# Mutating a nanobody against a Hymenobacter STAS/SEC14 domain-containing protein

The target was a STAS/SEC14 domain-containing protein from Hymenobacter.

Target sequence: MYATATLTLDYRADLALLMARWLAEPSARAQHEAEYTTLLQYGQQHHTSRWLLDVRRRPQPCPLMAAWIVQEWLPQVVAALAPQRLRLAYLISPARGEAVQQDTALHATVQTATQPTQPYDLMVFGDEGLAMRWLLA

Starting nanobody binder, numbered sequentially like the target: EVQLVESGGGLVQAGGSLRLSCAASGSIISDSLMRWYRQAPGKQRELVASIQYVDITNYVDSVKGRFTISRDNAENTLYLQMNSLKPEDTAVYYCWDEYRSDLSDDYWGQGTQVTVSS

This is the structural model for those sequences.
């Protein structure tokens, strides 16, 4: 288990499942990027390809950070996990869902990340039970 | 128990339009991955379009720009607007709740027939 004031990482060995839960917004872009770097290292150390990223306590998405995740971070995760295929579920609040629907750049970024042509499977959920069902399928 | 009822199909001439509906019960379409599939005689069922949470949509290339998937969360109803229809769009169309329906299950409804005449 890994825990800071803003992020917990937990590995469910019985499910081969990584659970990342943000407890608060990061205070800066650099902290946010560092948290994603730690998440990648944690997933690589446990050799797991099934990841739940719970951002329900982060209602304010940043379009620039989302772009970095898709353009920079996700390719790094793919490389680190090869030949395993990443299945990544983002669990979001209703407020974050509204923000994604209303911001054209953010919506386009999420659209790109969820395409079936990606070398990973990424899906967005509003319900943890559905996210878990999809991850464990 | 999930039940999905398709309607709105019919016979239409090439270049015409149809709007399909999928009434859902036992499923909350607003928080799910909803899809339209179609099956032409003698062919396998194929994906046409999908809509997931926060209205992220995807389409197969053959229907992009012509078909639009949408939903009315208050009515718990999924739609497929089909414009510029072609004879190759002729098929039985089915809706599907990817998270609550099991592909190995008999949750597939009767579908709705779309026939496009040349």
């Amino acid at each position: 288990m890994y825990a800071t004031a803003t992020l917990t990482l937990d590995y469910r060995a019985d499910l081969a499942l990584l659970m990342a839960r943000w407890l608060a917004e990061p205070s800066a872009r650099a902290q946010h990027e560092a948290e994603y770097t730690t998440l990648l290292q944690y997933g690589q150390q446990h050799h797991t390809s099934r990841w739940l990223l719970d951002v329900r306590r982060r209602p304010q998405p940043c379009p620039l950070m989302a772009a970095w995740i898709v353009q920079e971070w996700l390719p790094q995760v793919v490389a680190a996990l090869a030949p395993q295929r990443l299945r990544l579920a983002y669990l979001i609040s209703p407020a974050r869902g509204e923000a994604v629907q209303q911001d054209t750049a953010l919506h386009a970024t999420v659209q790109t990340a969820t395409q079936p042509t990606q070398p990973y499977d990424l899906m967005v959920f509003g319900d943890e039970g559905l996210a878990m069902r999809w991850l464990l399928a | 128990e999930v039940q999905l009822v398709e309607s709105g199909g019919g016979l239409v001439q090439a270049g015409g339009s149809l709007r399909l509906s999928c009434a859902a019960s036992g499923s909350i379409i607003s928080d799910s991955l909803m899809r339209w599939y179609r099956q032409a005689p003698g062919k396998q069922r194929e994906l046409v379009a999908s809509i997931q949470y926060v209205d992220i949509t995807n389409y197969v290339d053959s229907v992009k720009g012509r078909f639009t998937i949408s939903r009315d969360n208050a009515e718990n109803t999924l739609y497929l607007q089909m414009n510029s229809l072609k004879p190759e769009d002729t098929a039985v169309y089915y809706c599907w709740d990817e998270y609550r329906s099991d592909l190995s299950d008999d949750y597939w409804g009767q579908g709705t027939q779309v026939t496009v005449s040349s």

Every structure and every effect on binding here was computed from a prediction of the interface, not measured.

## Val54→Ile

Val54→Ile in the binder produced tighter predicted binding than the starting design. In CDR2, valine had rested against the target's helical Gly97 and Gln101. Isoleucine kept these contacts, reached the target's Ile92 and Val100, and made a backbone hydrogen bond to Gln101. Its extra carbon probably filled hydrophobic space that valine left open. The binder's Leu33 and Asn58 also gained contacts, and this mutant became the best design so far.

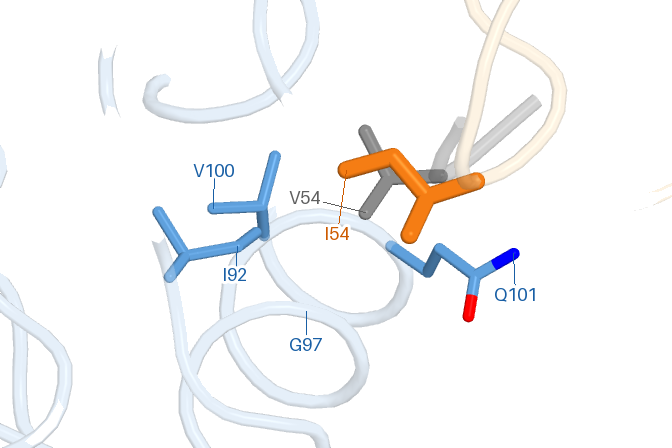
Val54→Ile, with the old side chain in gray, the new one in orange, and target residues Ile92, Gly97, Val100 and Gln101 in blue. Throughout, dashed lines are the polar contacts of just the one model drawn; the text follows the consensus of the predictions, so the two can differ.

## Ile56→Ser

Ile56→Ser was expected to lower affinity sharply. This CDR2 isoleucine had lain against Val110 and Gln111 on a target helix, and with serine the binder could not be placed reliably. A small polar side chain presumably could not replace that nonpolar contact, and Ile56 stayed.

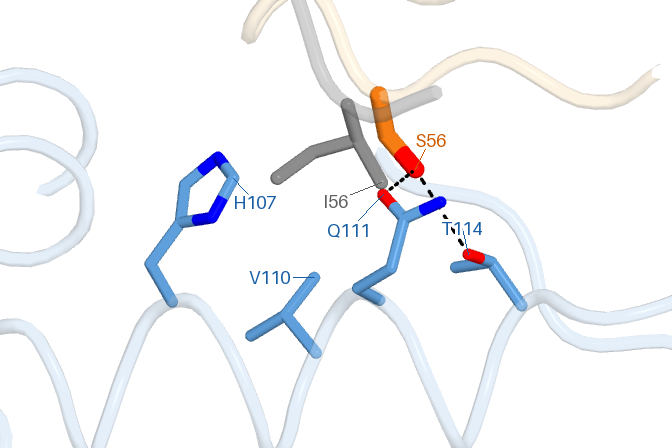
Ile56→Ser beside target residues His107, Val110, Gln111 and Thr114.

## Asp31→Leu + Gln52→Met + Arg100→Ala

Following Asp31→Leu + Gln52→Met + Arg100→Ala, predicted binding was essentially unaltered. Leu31 in CDR1, like aspartate, only grazed the target's Leu130. Met52 in CDR2 gave up a hydrogen bond to the target's Val124 backbone but lay against Thr114, Met123 and Val124. Ala100 in CDR3 lost arginine's faint contacts, and the binder's Tyr99 left the target's Phe125 and Trp134. Gains and losses may have cancelled, and none of these mutations was kept.

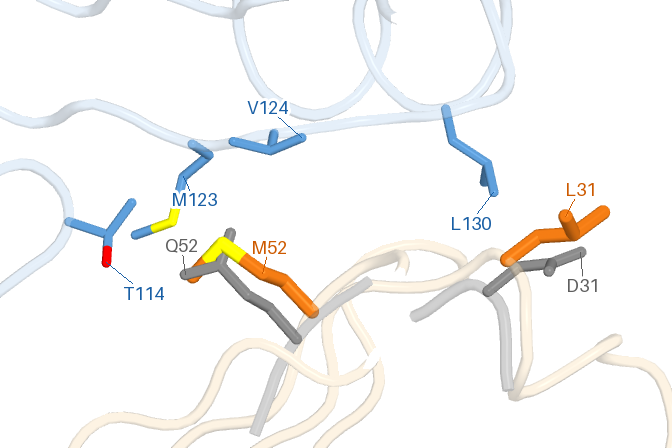
Gln52→Met and Asp31→Leu with target residues Thr114, Met123, Val124 and Leu130.

## Ile56→Gly

The Ile56→Gly mutant was predicted to lose much of its affinity and was discarded. No dependable binding arrangement emerged. Glycine removed the side chain that had met the target's Val110 and Gln111, and it may also have loosened the loop.

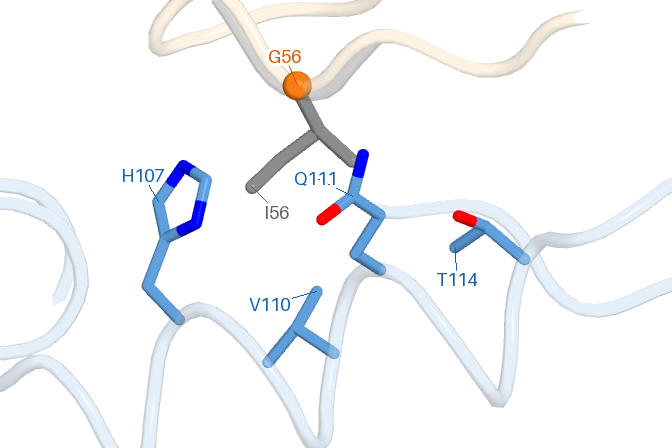
Ile56→Gly, laid onto the earlier design's pose, with target residues His107, Val110, Gln111 and Thr114.

## Asp31→Thr + Ile56→Trp + Asn58→Lys

Asp31→Thr + Ile56→Trp + Asn58→Lys was computed to be strongly unfavorable and was dropped. Besides replacing Ile56, it removed the binder's Asn58, which had hydrogen-bonded to the target's Thr114 and touched the loop residues Gln115 and Pro116. The modelled complex was too uncertain to show new contacts, and this mutant alone could not apportion the loss.

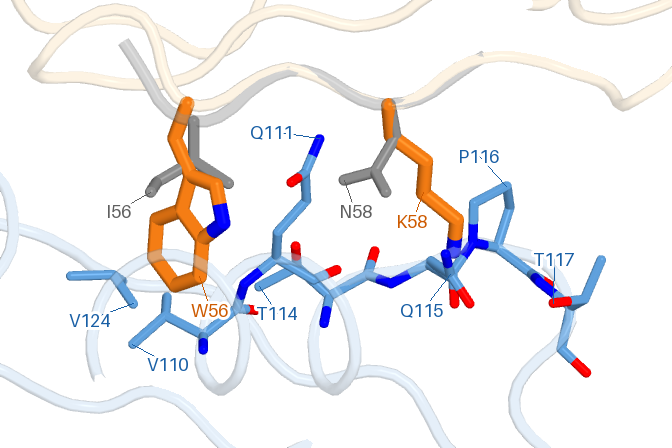
Ile56→Trp and Asn58→Lys, laid onto the earlier design's pose, with target residues including Val110, Gln111, Thr114, Gln115 and Pro116.

## Ile56→Trp

Ile56→Trp alone produced far looser predicted binding than the best design so far, again without a reliable placement. It could therefore account for the preceding result. Tryptophan is hydrophobic but probably too bulky for the space beside the target's Val110. Together with serine and glycine, it suggested that both size and nonpolar character mattered, and Ile56 remained.

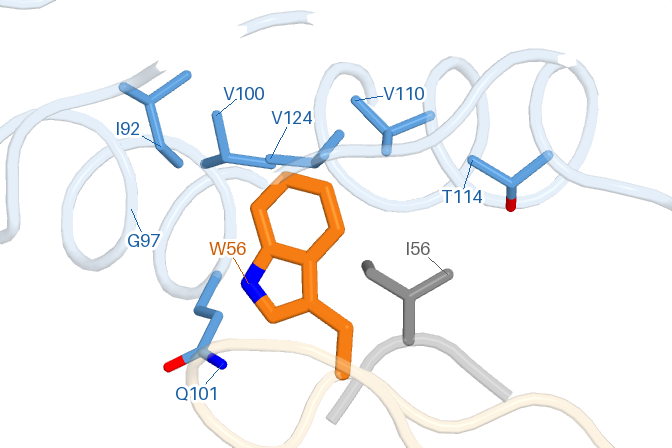
Ile56→Trp with target residues including Ile92, Val100, Val110 and Thr114.

## Tyr53→Ile + Asn58→Tyr + Arg100→Val

Tyr53→Ile + Asn58→Tyr + Arg100→Val was expected to lower affinity and was not kept. In CDR2, Ile53 retained tyrosine's contacts with the target's strand residues Ile92, Val124 and Phe125 but missed Gly126. Tyr58 touched only the target's Pro116, losing the Thr114 hydrogen bond, and Val100 made no lasting contact. Lost reach and lost hydrogen bonding were both plausible causes, but neither was isolated.

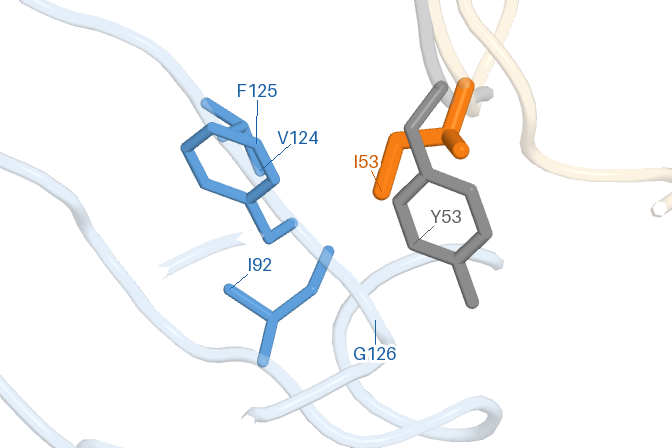
Tyr53→Ile with target residues Ile92, Val124, Phe125 and Gly126.

## Asp31→Ala

Following Asp31→Ala, predicted binding was reduced, so aspartate stayed. It had only brushed the target's Leu130, and alanine made no persistent contact. Farther away, the binder's Asn58 lost its hydrogen bond to the target's Thr114, and the binder's Tyr99 lost its contact with Phe125 and its backbone bond to Arg133. The effect may therefore have been indirect.

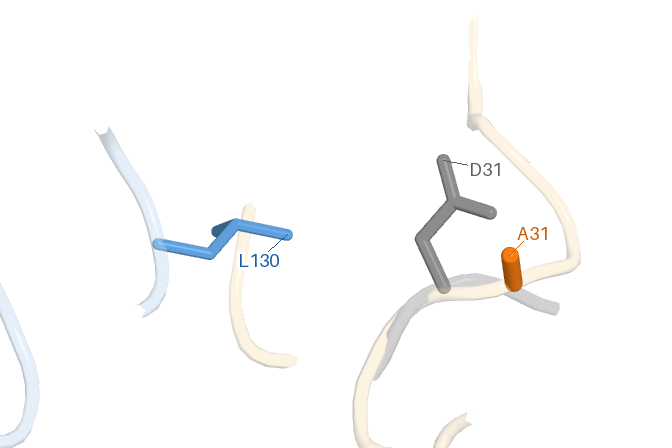
Asp31→Ala near the target's Leu130.

## Asp31→Ile

The Asp31→Ile mutant was predicted to keep about the same affinity and was not adopted. Isoleucine made fuller contact with the target's Leu130, a natural hydrophobic pairing. However, CDR2 exchanged some hydrogen bonds for others and the binder's Leu33 left the target's Met123, which may have offset any benefit.

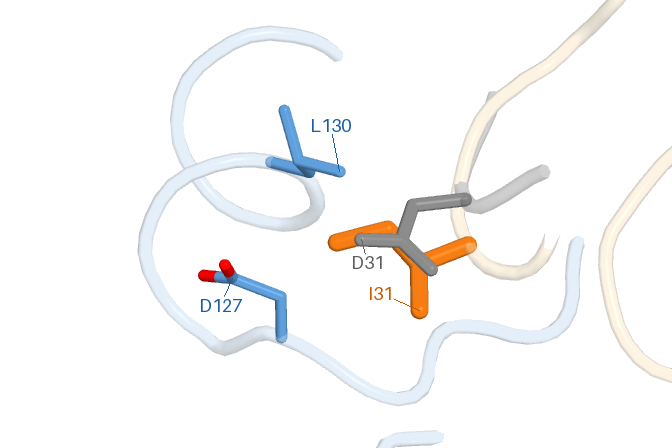
Asp31→Ile with target residues Asp127 and Leu130.

## Ile54→Leu

Ile54→Leu was computed to be unfavorable, and isoleucine was retained. Leucine still met the target's Gly97, Val100 and Gln101 but lost Ile92 and the backbone hydrogen bond to Gln101. The binder's Tyr99 also lost much of its contact. Leucine is the same size but branches farther from the backbone, so shape probably made the difference in this setting.

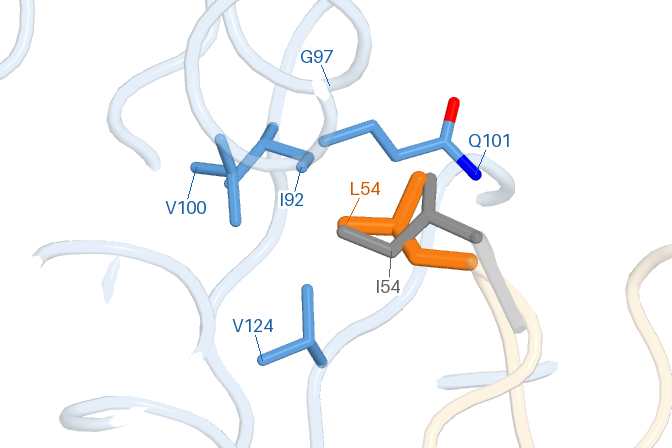
Ile54→Leu with target residues Ile92, Gly97, Val100, Gln101 and Val124.

## Leu33→His

Leu33→His produced predicted binding roughly equivalent to that of the best design so far. Both side chains at this CDR1 position lay against the target's Met123, whose flexible side chain could presumably accommodate either. Leucine stayed.

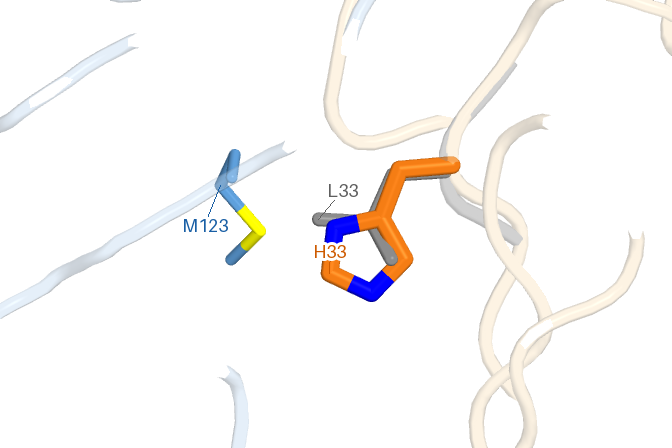
Leu33→His beside the target's Met123.

## Arg35→Lys

Arg35→Lys was expected to leave affinity about intact and was not carried forward. Arginine in CDR1 had only skimmed the target's Met123, and lysine preserved the charge without holding that contact. The position appeared to be peripheral.

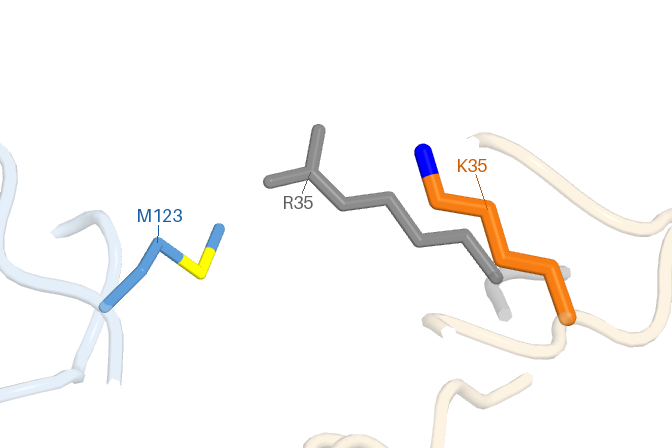
Arg35→Lys near the target's Met123.

## Tyr99→Leu

Following Tyr99→Leu, predicted binding was enhanced. The CDR3 tyrosine had contacted the target's Phe125, Leu130 and Trp134, with a backbone hydrogen bond to Arg133. Leucine kept only Phe125 and Trp134, while the binder's Asp31 settled against Leu130. A compact aliphatic group may have fitted the aromatic patch better, though the contacts alone did not explain the gain. This mutant became the best design so far.

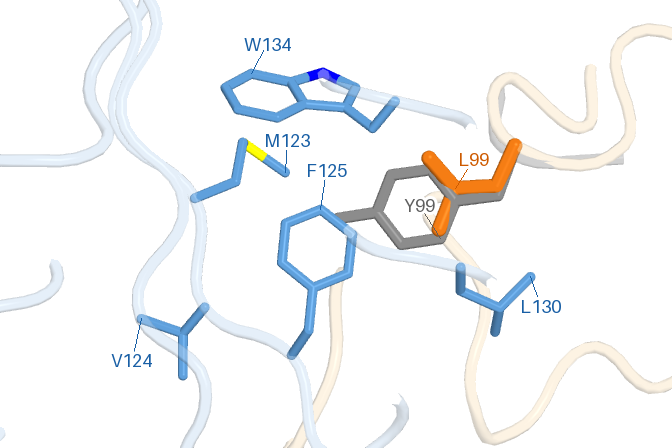
Tyr99→Leu with target residues Met123, Val124, Phe125, Leu130 and Trp134.

## Gln52→Met + Ile54→Leu + Arg100→Gly

The Gln52→Met + Ile54→Leu + Arg100→Gly mutant was predicted to keep about the same affinity and was set aside. Met52 stayed against the target's Thr114 and Met123 without the Val124 hydrogen bond. Leu54 this time retained the target's Ile92 and the backbone bond to Gln101, so its earlier penalty may have depended on context. Gly100 lost contact with the target's Leu130 but removed a positive charge near Arg133.

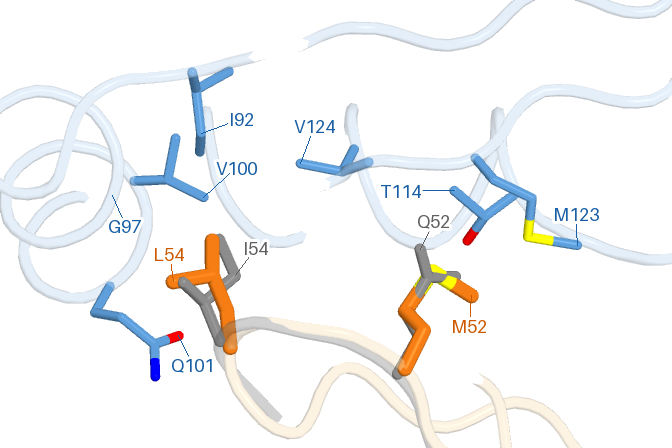
Ile54→Leu and Gln52→Met with target residues including Ile92, Val100, Gln101, Thr114 and Met123.

## Arg100→Glu

Arg100→Glu had essentially no computed effect, and arginine stayed. Glutamate replaced a like-charge encounter with the target's Arg133 by a salt bridge, but no longer touched Leu130. Salt bridges at an interface's edge often add little, because water competes for both charges, and that may have applied here.

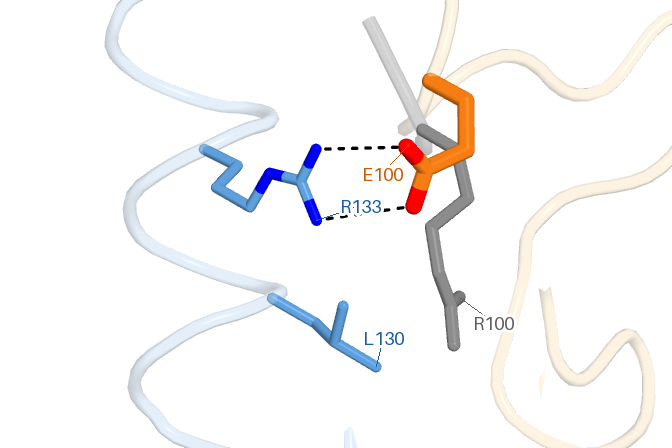
Arg100→Glu with target residues Leu130 and Arg133.

## Gln52→Met + Asn58→His + Asp102→Arg

Gln52→Met + Asn58→His + Asp102→Arg produced tighter predicted binding than the best design so far, and all were kept. His58 preserved asparagine's hydrogen bond to the target's Thr114 and its contacts with Gln115 and Pro116. It added a bond to the Thr114 backbone and contact with Gln111 and Thr114. Met52 again lay against the target's Thr114 and Met123 without the Val124 bond, while position 102 in CDR3 had no stable contact before or after. Histidine's polar ring offered a plausible explanation, but no mutant tested it alone.

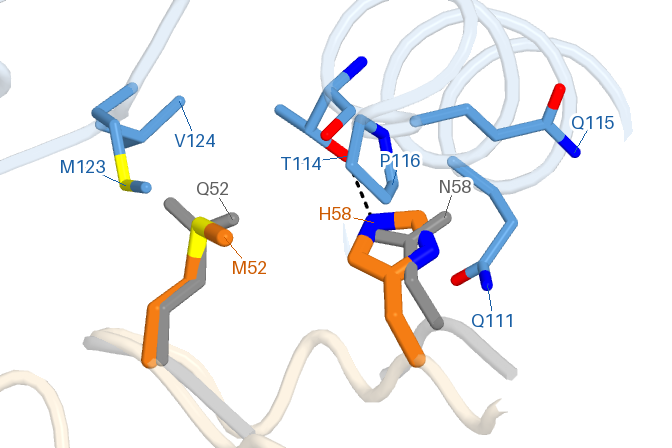
Asn58→His and Gln52→Met with target residues Gln111, Thr114, Gln115, Pro116, Met123 and Val124.

## The final design

The best design overall carried Gln52→Met + Val54→Ile + Asn58→His + Tyr99→Leu + Asp102→Arg. It was predicted to bind far better than the starting nanobody, with moderate confidence in the modelled interface.

Final sequence: EVQLVESGGGLVQAGGSLRLSCAASGSIISDSLMRWYRQAPGKQRELVASIMYIDITHYVDSVKGRFTISRDNAENTLYLQMNSLKPEDTAVYYCWDELRSRLSDDYWGQGTQVTVSS

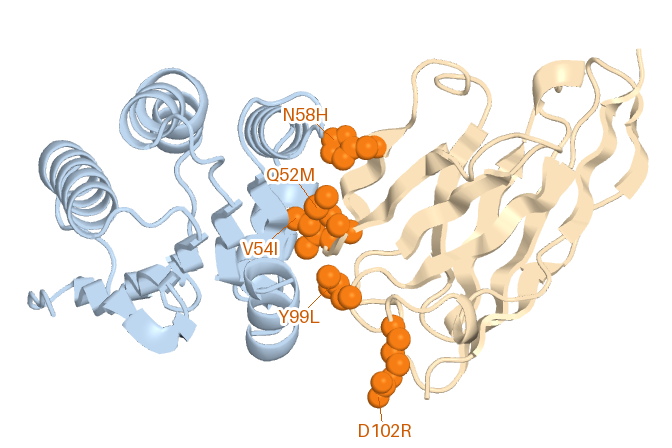
The whole final complex, with the target in pale blue, the binder in pale orange, and side chains that differ from the start as orange spheres.

## What this target wants from a binder

The predictions favored an interface carried mainly by CDR2, with medium-sized, branched hydrophobic side chains as anchors. These were the binder's Ile54 against the target's Ile92, Gly97, Val100 and Gln101, and its Ile56 against His107, Val110 and Gln111. In CDR3, Leu99 was preferred to tyrosine against the target's Phe125 and Trp134.

The best design also had Tyr53 spanning the target's Ile92 and Val124 to Gly126, Met52 against Met123, and His58 hydrogen-bonding to Thr114, although these choices were tested only in combinations. Binder positions 33, 35 and 100 tolerated the single mutations tried, without predicted gain.

The predictions argued most strongly against serine, glycine or tryptophan at binder position 56. They also disfavored alanine at 31 and, as a lone mutation, leucine at 54.